# Design review: a minibinder for a Saccharibacteria sortase

The starting design was an 84-residue helical minibinder that laid its third helix across surface loops of a sortase from unclassified Candidatus Saccharibacteria. The target sequence may cover just one domain.

Target: MIAYYNHRSSALPAGTAQKTEVVIAKPETISGKPVELIVPSLGIKLAVADGVYNPITGAWTLSRDKAHFALLSLPPNNQQGNTVIYGHYRPEVFASLKKIQPGGEAIVRTENGYNFFYKFDQSVTVPPTDTSVFTYKGKPQLTLQTCTGVFMQDRQLFGFSLVRYEKL

Starting design: NFFKKWEKIVEKLKKTKITLKQYIKILLQIKKDYIKEFIKIIKAYKNGKISKEEAIEKIMILTADYLSFKQEIKDIYILQQLNQ

The predicted pose of the binder on its target:
Amino acid sequence: MIAYYNHRSSALPAGTAQKTEVVIAKPETISGKPVELIVPSLGIKLAVADGVYNPITGAWTLSRDKAHFALLSLPPNNQQGNTVIYGHYRPEVFASLKKIQPGGEAIVRTENGYNFFYKFDQSVTVPPTDTSVFTYKGKPQLTLQTCTGVFMQDRQLFGFSLVRYEKL
Amino acid sequence: NFFKKWEKIVEKLKKTKITLKQYIKILLQIKKDYIKEFIKIIKAYKNGKISKEEAIEKIMILTADYLSFKQEIKDIYILQQLNQ
Repeated sequence: MIAYYNHRSSALPAGTAQKTEVVIAKPETISGKPVELIVPSLGIKLAVADGVYNPITGAWTLSRDKAHFALLSLPPNNQQGNTVIYGHYRPEVFASLKKIQPGGEAIVRTENGYNFFYKFDQSVTVPPTDTSVFTYKGKPQLTLQTCTGVFMQDRQLFGFSLVRYEKL
Repeated sequence: NFFKKWEKIVEKLKKTKITLKQYIKILLQIKKDYIKEFIKIIKAYKNGKISKEEAIEKIMILTADYLSFKQEIKDIYILQQLNQ
């Protein structure tokens, strides 16, 4: 029904005839807790578990065989903000992320039956004190995070833009 | 190998309460094992068996594993104390 309705800019010269505006139904907010991450070009297929900071031990949840959804971040959604999924620097988890090529696909499946499709933009290395991934408010994105550096002293952030989503 | 050994040890620790003395001993042992494996990688590089890039990658993976197991041992010990 909505497929041929468009949002249209009226930036044309002043005084042009007003075009009949197609009413585009406001997209319903779609959001879901991530449960699986797939990065096909790297052979990544991982269960996603919750990741919480434990103030008693001073550490985030981390396993050697799963990715972790940082609960301080936003779940995959069609509105805005950053979904942060972090993982261990192992061959079976995120060590291969450094091999990702521009435009590489990441797919996040959610517990409420959606797939969110993302495209790789760029990576950046930041110190562990950088919290910018939690304050981002722009268009929906995914950040995959792992440790880097010879002594695991830094964080590498792989940024992806949302392309589309679909109900399973 | 380092990963398989410590994976087994950590799994056993989840089922066993340990004293502070045992906890310290375990931390010393994993550090000894880490240093031993680190030295093996450096020797392999110096002997021409692996490239510099391969050595760095192996060290990064080993260090990530060491820090992960060390944190998990700490978590296990602390949580056991809270259940007393």

Binder M60, I61, T63, A64 and L67 packed against a largely nonpolar patch that included target Y89, P91, F151 and M152. Binder E57 formed a salt bridge with target K98, D65 with target R90, and E72 with target R64. The helix's far end rested near target T57.

All structures here were computer models, and every binding outcome was predicted from them, not measured. Each variant was made from, and compared with, the best design up to that point, called the reference.

## 1. M60F, A64E, F69E

Binder M60 lay against target Y89, T148, G149 and M152, A64 against target Y89 and M152, and F69 against target R64. With these swaps, the complex seemed more loosely bound in the model. No reliable pose emerged, although a rigid ring and a new charge may have fitted the nonpolar patch poorly.

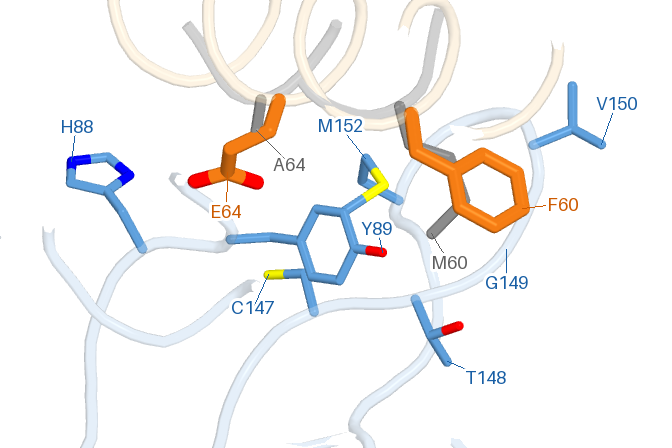
M60F and A64E near target Y89 and M152, with old side chains gray, new ones orange and target residues blue. In every panel, a dashed line is a polar contact in that particular model; the text counts only contacts that most of the models share.

## 2. E57R, D65N, E72D

The three binder acids paired with target K98, R90 and R64, respectively. Following the swaps, the target was predicted to be bound far worse than by the reference. The pose was uncertain, but reversing one charge, removing another and shortening a third side chain plausibly disrupted those salt bridges.

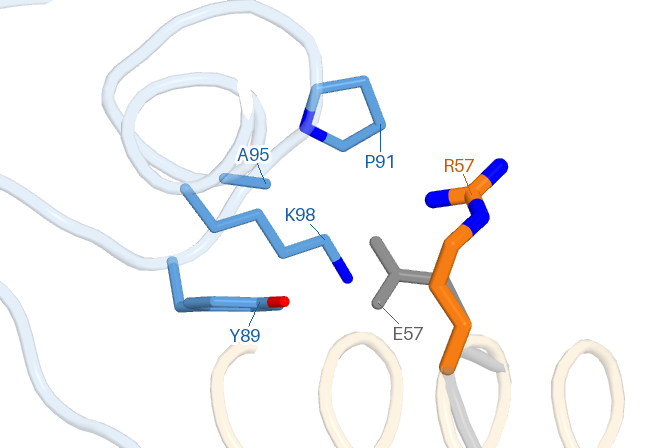
E57R near target Y89 and K98, with the variant laid onto the earlier design's pose.

## 3. M60L, S68E, E72D

Binder M60 sat in the nonpolar patch, while S68 hydrogen-bonded to target R64 and E72 paired with its charge. These swaps hurt predicted binding badly. Without a dependable pose, the loss could not be traced to any one of them.

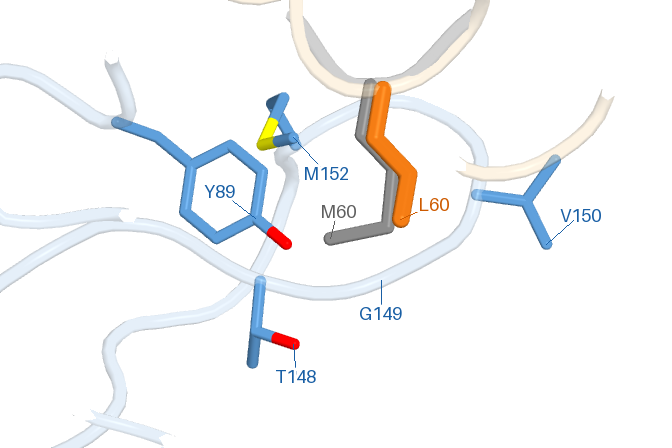
M60L beside target Y89, G149 and M152.

## 4. M60I, F69V, Q71E

Besides M60, this variant replaced binder F69, on target R64, and Q71, on target A59. Relative to the reference, computed affinity was lowered. The binder again had no convincing placement; branched isoleucine may have lacked methionine's reach, but that swap was not isolated.

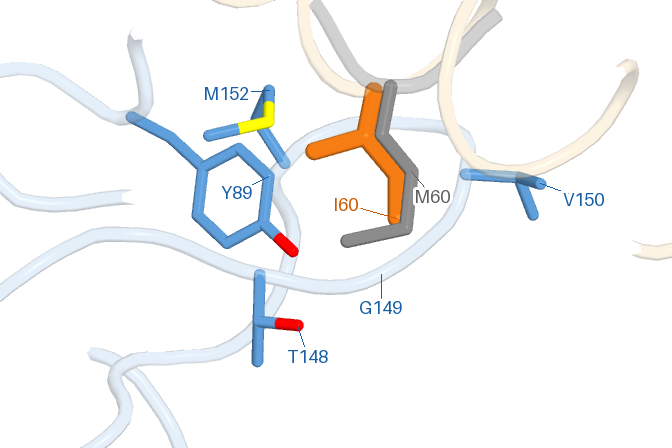
M60I beside target Y89, T148 and M152.

## 5. I61L, L79Y

Binder I61 touched target Y89 and P91, and L79 had no lasting contact. With both swaps, the modelled complex seemed more tightly bound, and it became the reference.

L61 kept the same partners, and Y79 made no persistent contact. Binder S68 moved its hydrogen bond from target R64 to H88, which lost its bond to binder D65. Leucine, which favors helices more than isoleucine does, may have helped reseat the helix.

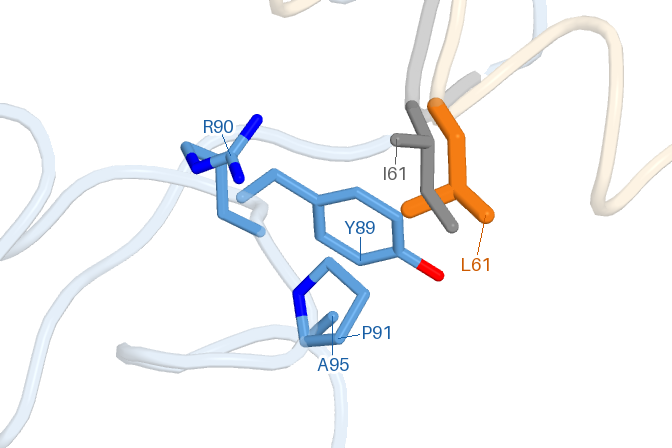
I61L next to target Y89 and P91.

## 6. E7D, I59L, S68D

Binder E7 had no regular partner, I59 touched target V150, and S68 hydrogen-bonded to target H88. The target was predicted to be bound better after these swaps, so all three were carried forward.

D68 kept the H88 bond and added a salt bridge to target R64, a plausible source of the gain. D7 remained unengaged, while binder F38 and T63 joined L59 on target V150.

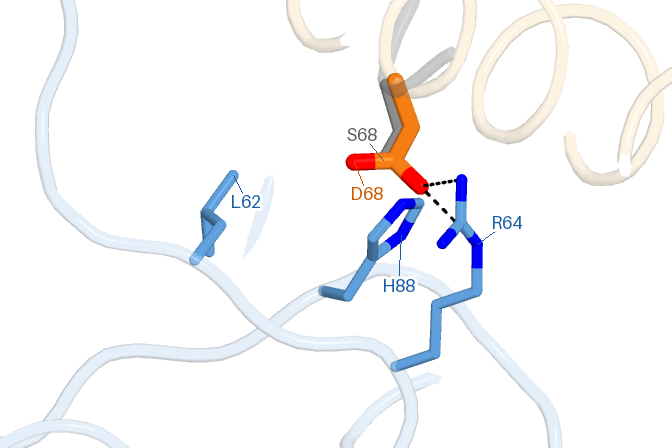
S68D near target R64 and H88.

## 7. F3Y, Y34F, E57D

Binder F3 lay on target R64 and R90, Y34 grazed target V150 and F151, and E57 engaged target Y89 and K98. Together, the swaps did great harm to predicted binding.

Y3 hydrogen-bonded to both arginines and D7 paired with R64, but Y3 stopped packing on R64 and F34 lost touch with the target. D57 kept its hydrogen bond and salt bridge but no longer packed on Y89. The lost packing may have outweighed the polar gains.

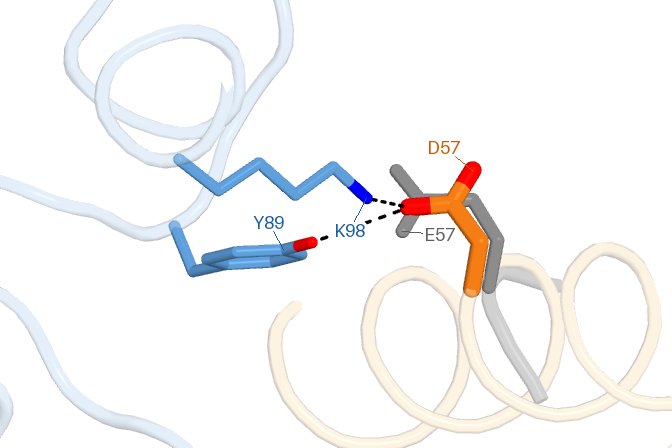
E57D with target Y89 and K98.

## 8. A64S

Binder A64 nestled against target Y89 and M152. Computed affinity was about level with the reference, which stayed in place. Serine kept the packing and added a hydrogen bond to the Y89 backbone, perhaps only repaying the cost of taking its hydroxyl out of water.

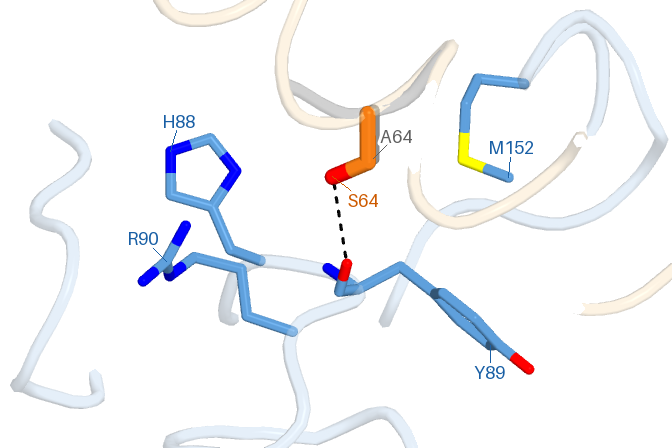
A64S near target Y89 and M152.

## 9. L61Q, D68V, K74H

Binder L61 covered target Y89 and P91, D68 engaged target R64 and H88, and K74 hydrogen-bonded to the target T57 backbone. With these swaps, the predicted complex seemed far more loosely bound. No trustworthy pose resulted. Making a nonpolar contact polar and a charged one nonpolar probably mismatched both sites.

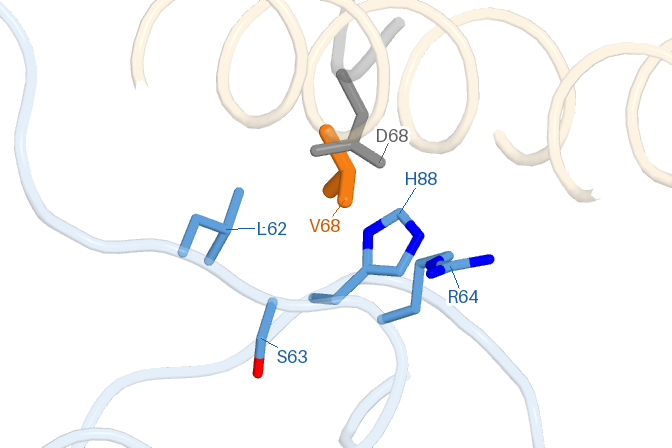
D68V near target R64 and H88.

## 10. M60K, F69L, D75S

Binder M60 occupied the nonpolar patch, F69 lay on target R64, and D75 only brushed target T57. Following these swaps, the target was expected to be bound worse than by the reference.

K60 lost target T148 and brought a charge into the patch, and L69 fell away from R64. Those changes may have outweighed the gains: S75 and Y79 packed on T57, Y79 hydrogen-bonded to target N54, and D7 paired with R64.

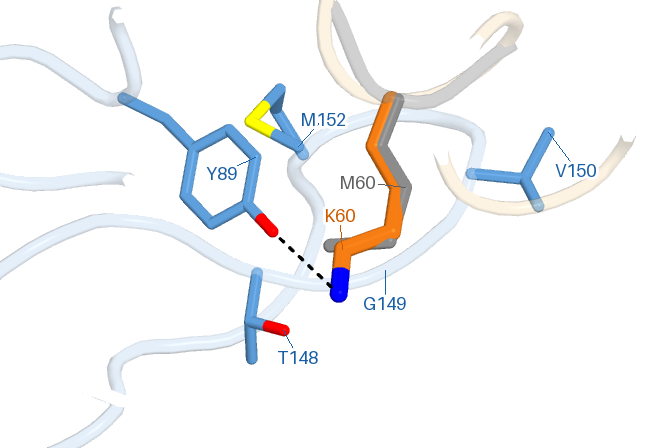
M60K among target Y89, T148, G149 and M152.

## 11. K17N, A64S, D75S

Binder K17 sat in a loop without target contact, A64 touched target Y89 and M152, and D75 skimmed target T57. This combination helped predicted binding and became the reference.

S64 again bonded to the Y89 backbone, N17 stayed clear, and S75 hardly met T57. Binder Y79 reached target N54 and T57, as in variant 10, suggesting that the smaller residue one turn away let it settle. A64S alone had been neutral, so the other swaps probably contributed.

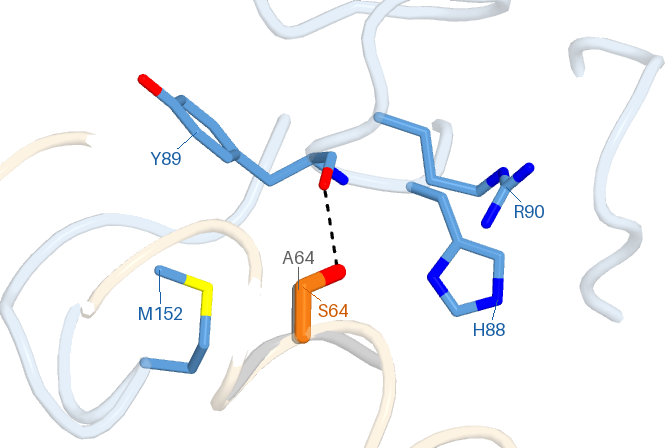
A64S beside target H88, Y89 and M152.

## 12. L67N, D68Q

Binder L67 rested on target M152, and D68 held target R64 and H88. The pair of swaps lowered computed affinity.

N67 only grazed target F151 and M152, and Q68 touched its partners without the salt bridge or hydrogen bond; either loss could have been responsible. Farther along, binder K74 and I78 packed on target T57, while Y79 left it and Q71 lost its bond there.

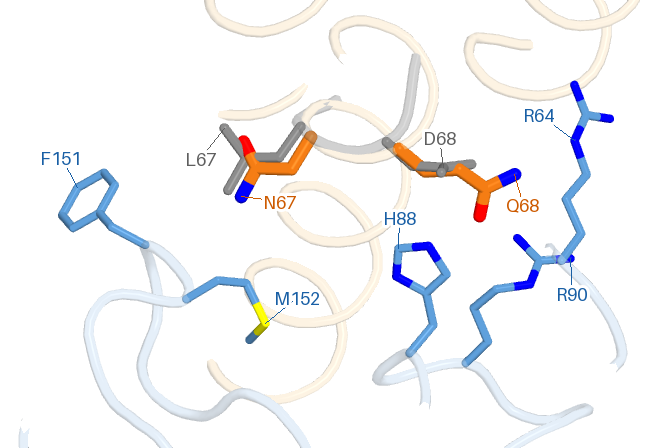
D68Q and L67N near target R64, H88 and M152.

## 13. Y45F, L61I, Y79L

Binder Y45 had no stable contact, L61 touched target Y89 and P91, and Y79 engaged target N54 and T57. With these swaps, the modelled complex seemed much more loosely bound.

F45 stayed clear and I61 kept the same partners. L79 still touched T57 but could not hydrogen-bond to N54, and binder K74 lost its T57 backbone bond. Those losses likely contributed, despite a new bond from binder S64 to target H88.

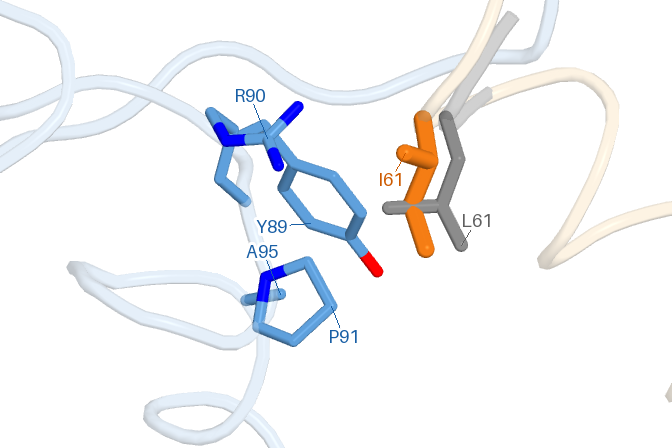
L61I beside target Y89 and P91.

## 14. T63N, S64A, Y79L

Binder T63 bonded to the target V150 backbone and packed on V150, F151 and M152; S64 bonded to target Y89, and Y79 to target N54. The target was predicted to be bound worse than by the reference.

N63 kept its bond but packed only on F151, and binder F38 left V150 and F151. Positions 64, 74 and 79 lost their hydrogen bonds, so the cost was probably shared.

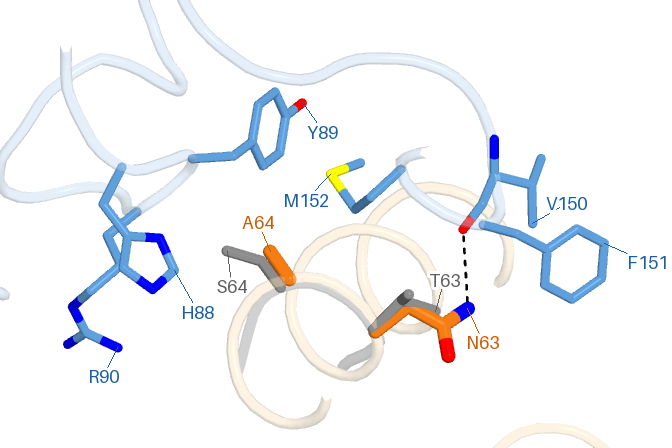
T63N and S64A near target Y89, V150, F151 and M152.

## 15. Y79I

Binder Y79 packed on target T57 and hydrogen-bonded to target N54. This single swap hurt predicted binding. Isoleucine still touched T57, but the N54 bond disappeared, as did binder K74's bond to T57. Tyrosine's reach and hydroxyl apparently helped secure this end of the helix.

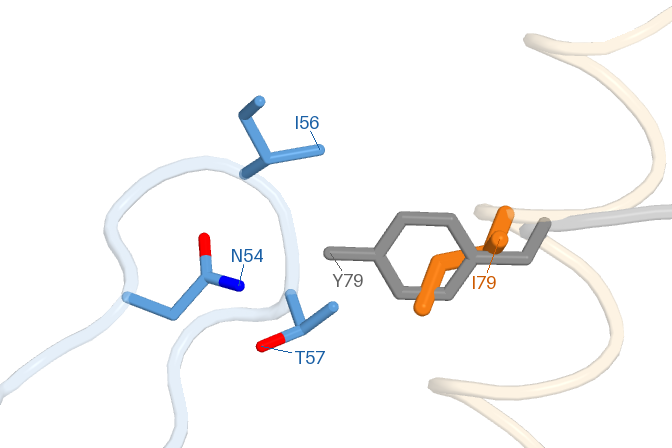
Y79I near target N54, I56 and T57.

## 16. K31L

Binder K31, in the second helix, had no sustained target contact. The swap raised computed affinity and was carried forward. Leucine made no lasting contact either, so the contacts did not explain the gain; an effect on the binder's own fold was possible.

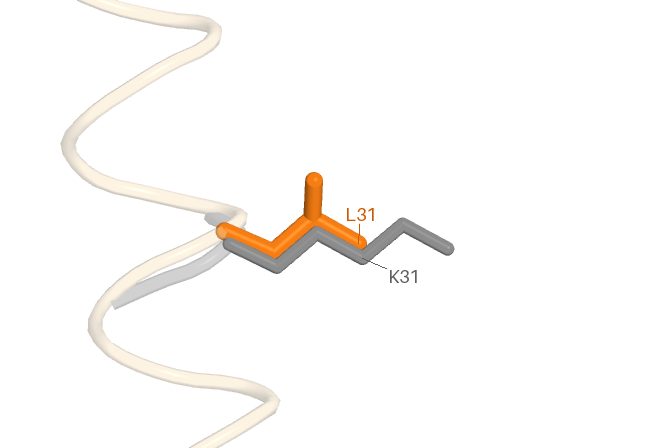
K31L, with no target residue close enough to be drawn.

## 17. K43E, S64A, Y79L

Binder K43 had no regular partner, while S64 and Y79 hydrogen-bonded to target Y89 and N54, respectively. With these swaps, the complex seemed more loosely bound in the model. E43 stayed unengaged and both bonds vanished. Given variants 8 and 15, losing tyrosine was the likelier cause.

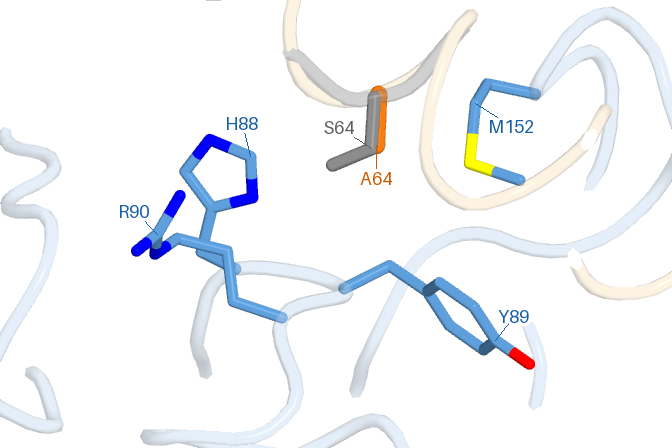
S64A near target Y89 and M152.

## 18. L61I, S64A, Y79L

Binder L61 lay on target Y89 and P91, with S64 and Y79 bonded as before. Following these swaps, the target was predicted to be bound far worse than by the reference.

Both hydrogen bonds were lost, while I61 kept its partners. Variant 17 shared two of the swaps and suffered less, which pointed, as variant 13 had, to isoleucine's shape being a poorer fit.

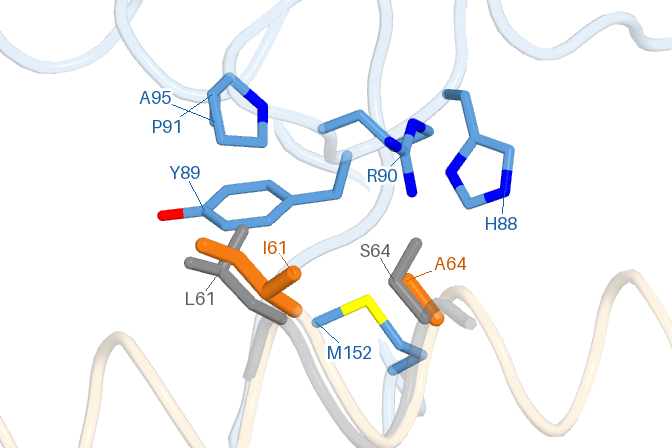
S64A and L61I near target Y89, P91 and M152.

## What the predictions favored

The best design was variant 16, predicted to bind far better than the start, with a confidently modelled interface. It carried E7D, K17N, K31L, I59L, I61L, A64S, S68D, D75S and L79Y.

Final design: NFFKKWDKIVEKLKKTNITLKQYIKILLQILKDYIKEFIKIIKAYKNGKISKEEAIEKLMLLTSDYLDFKQEIKSIYIYQQLNQ

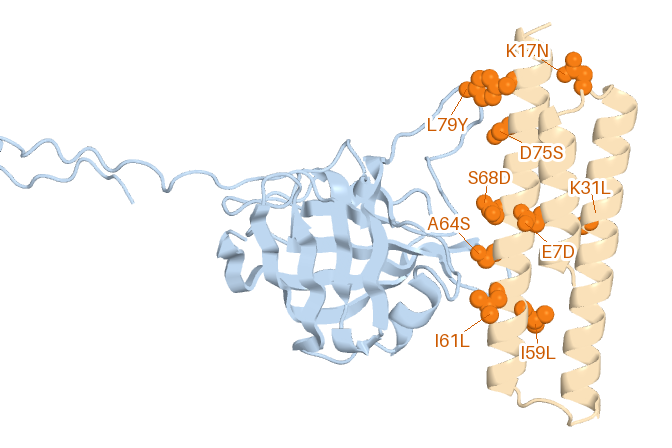
The whole final complex, with the target pale blue, the binder pale orange and side chains that differ from the start as orange spheres.

On the target's nonpolar patch, from Y89 and P91 to V150, F151 and M152, the predictions favored binder M60, L61, T63 and L67, flanked by F38 and L59. Either alanine or serine served at 64. Around the patch they favored acids facing target bases: binder E57 for K98, D65 for R90, and D68 and E72 for R64, with D68 also bonding to H88. Binder F3 and F69 packed on target R64. At the far end they favored binder Y79 reaching target N54 and T57, with a small residue at 75.

Most swaps came in groups, so the cautions were inferences. The predictions argued against replacing binder M60, returning to isoleucine at 61, putting charges or amides on the nonpolar patch, shortening or neutralizing the salt-bridging acids, and trading Y79 for an aliphatic side chain.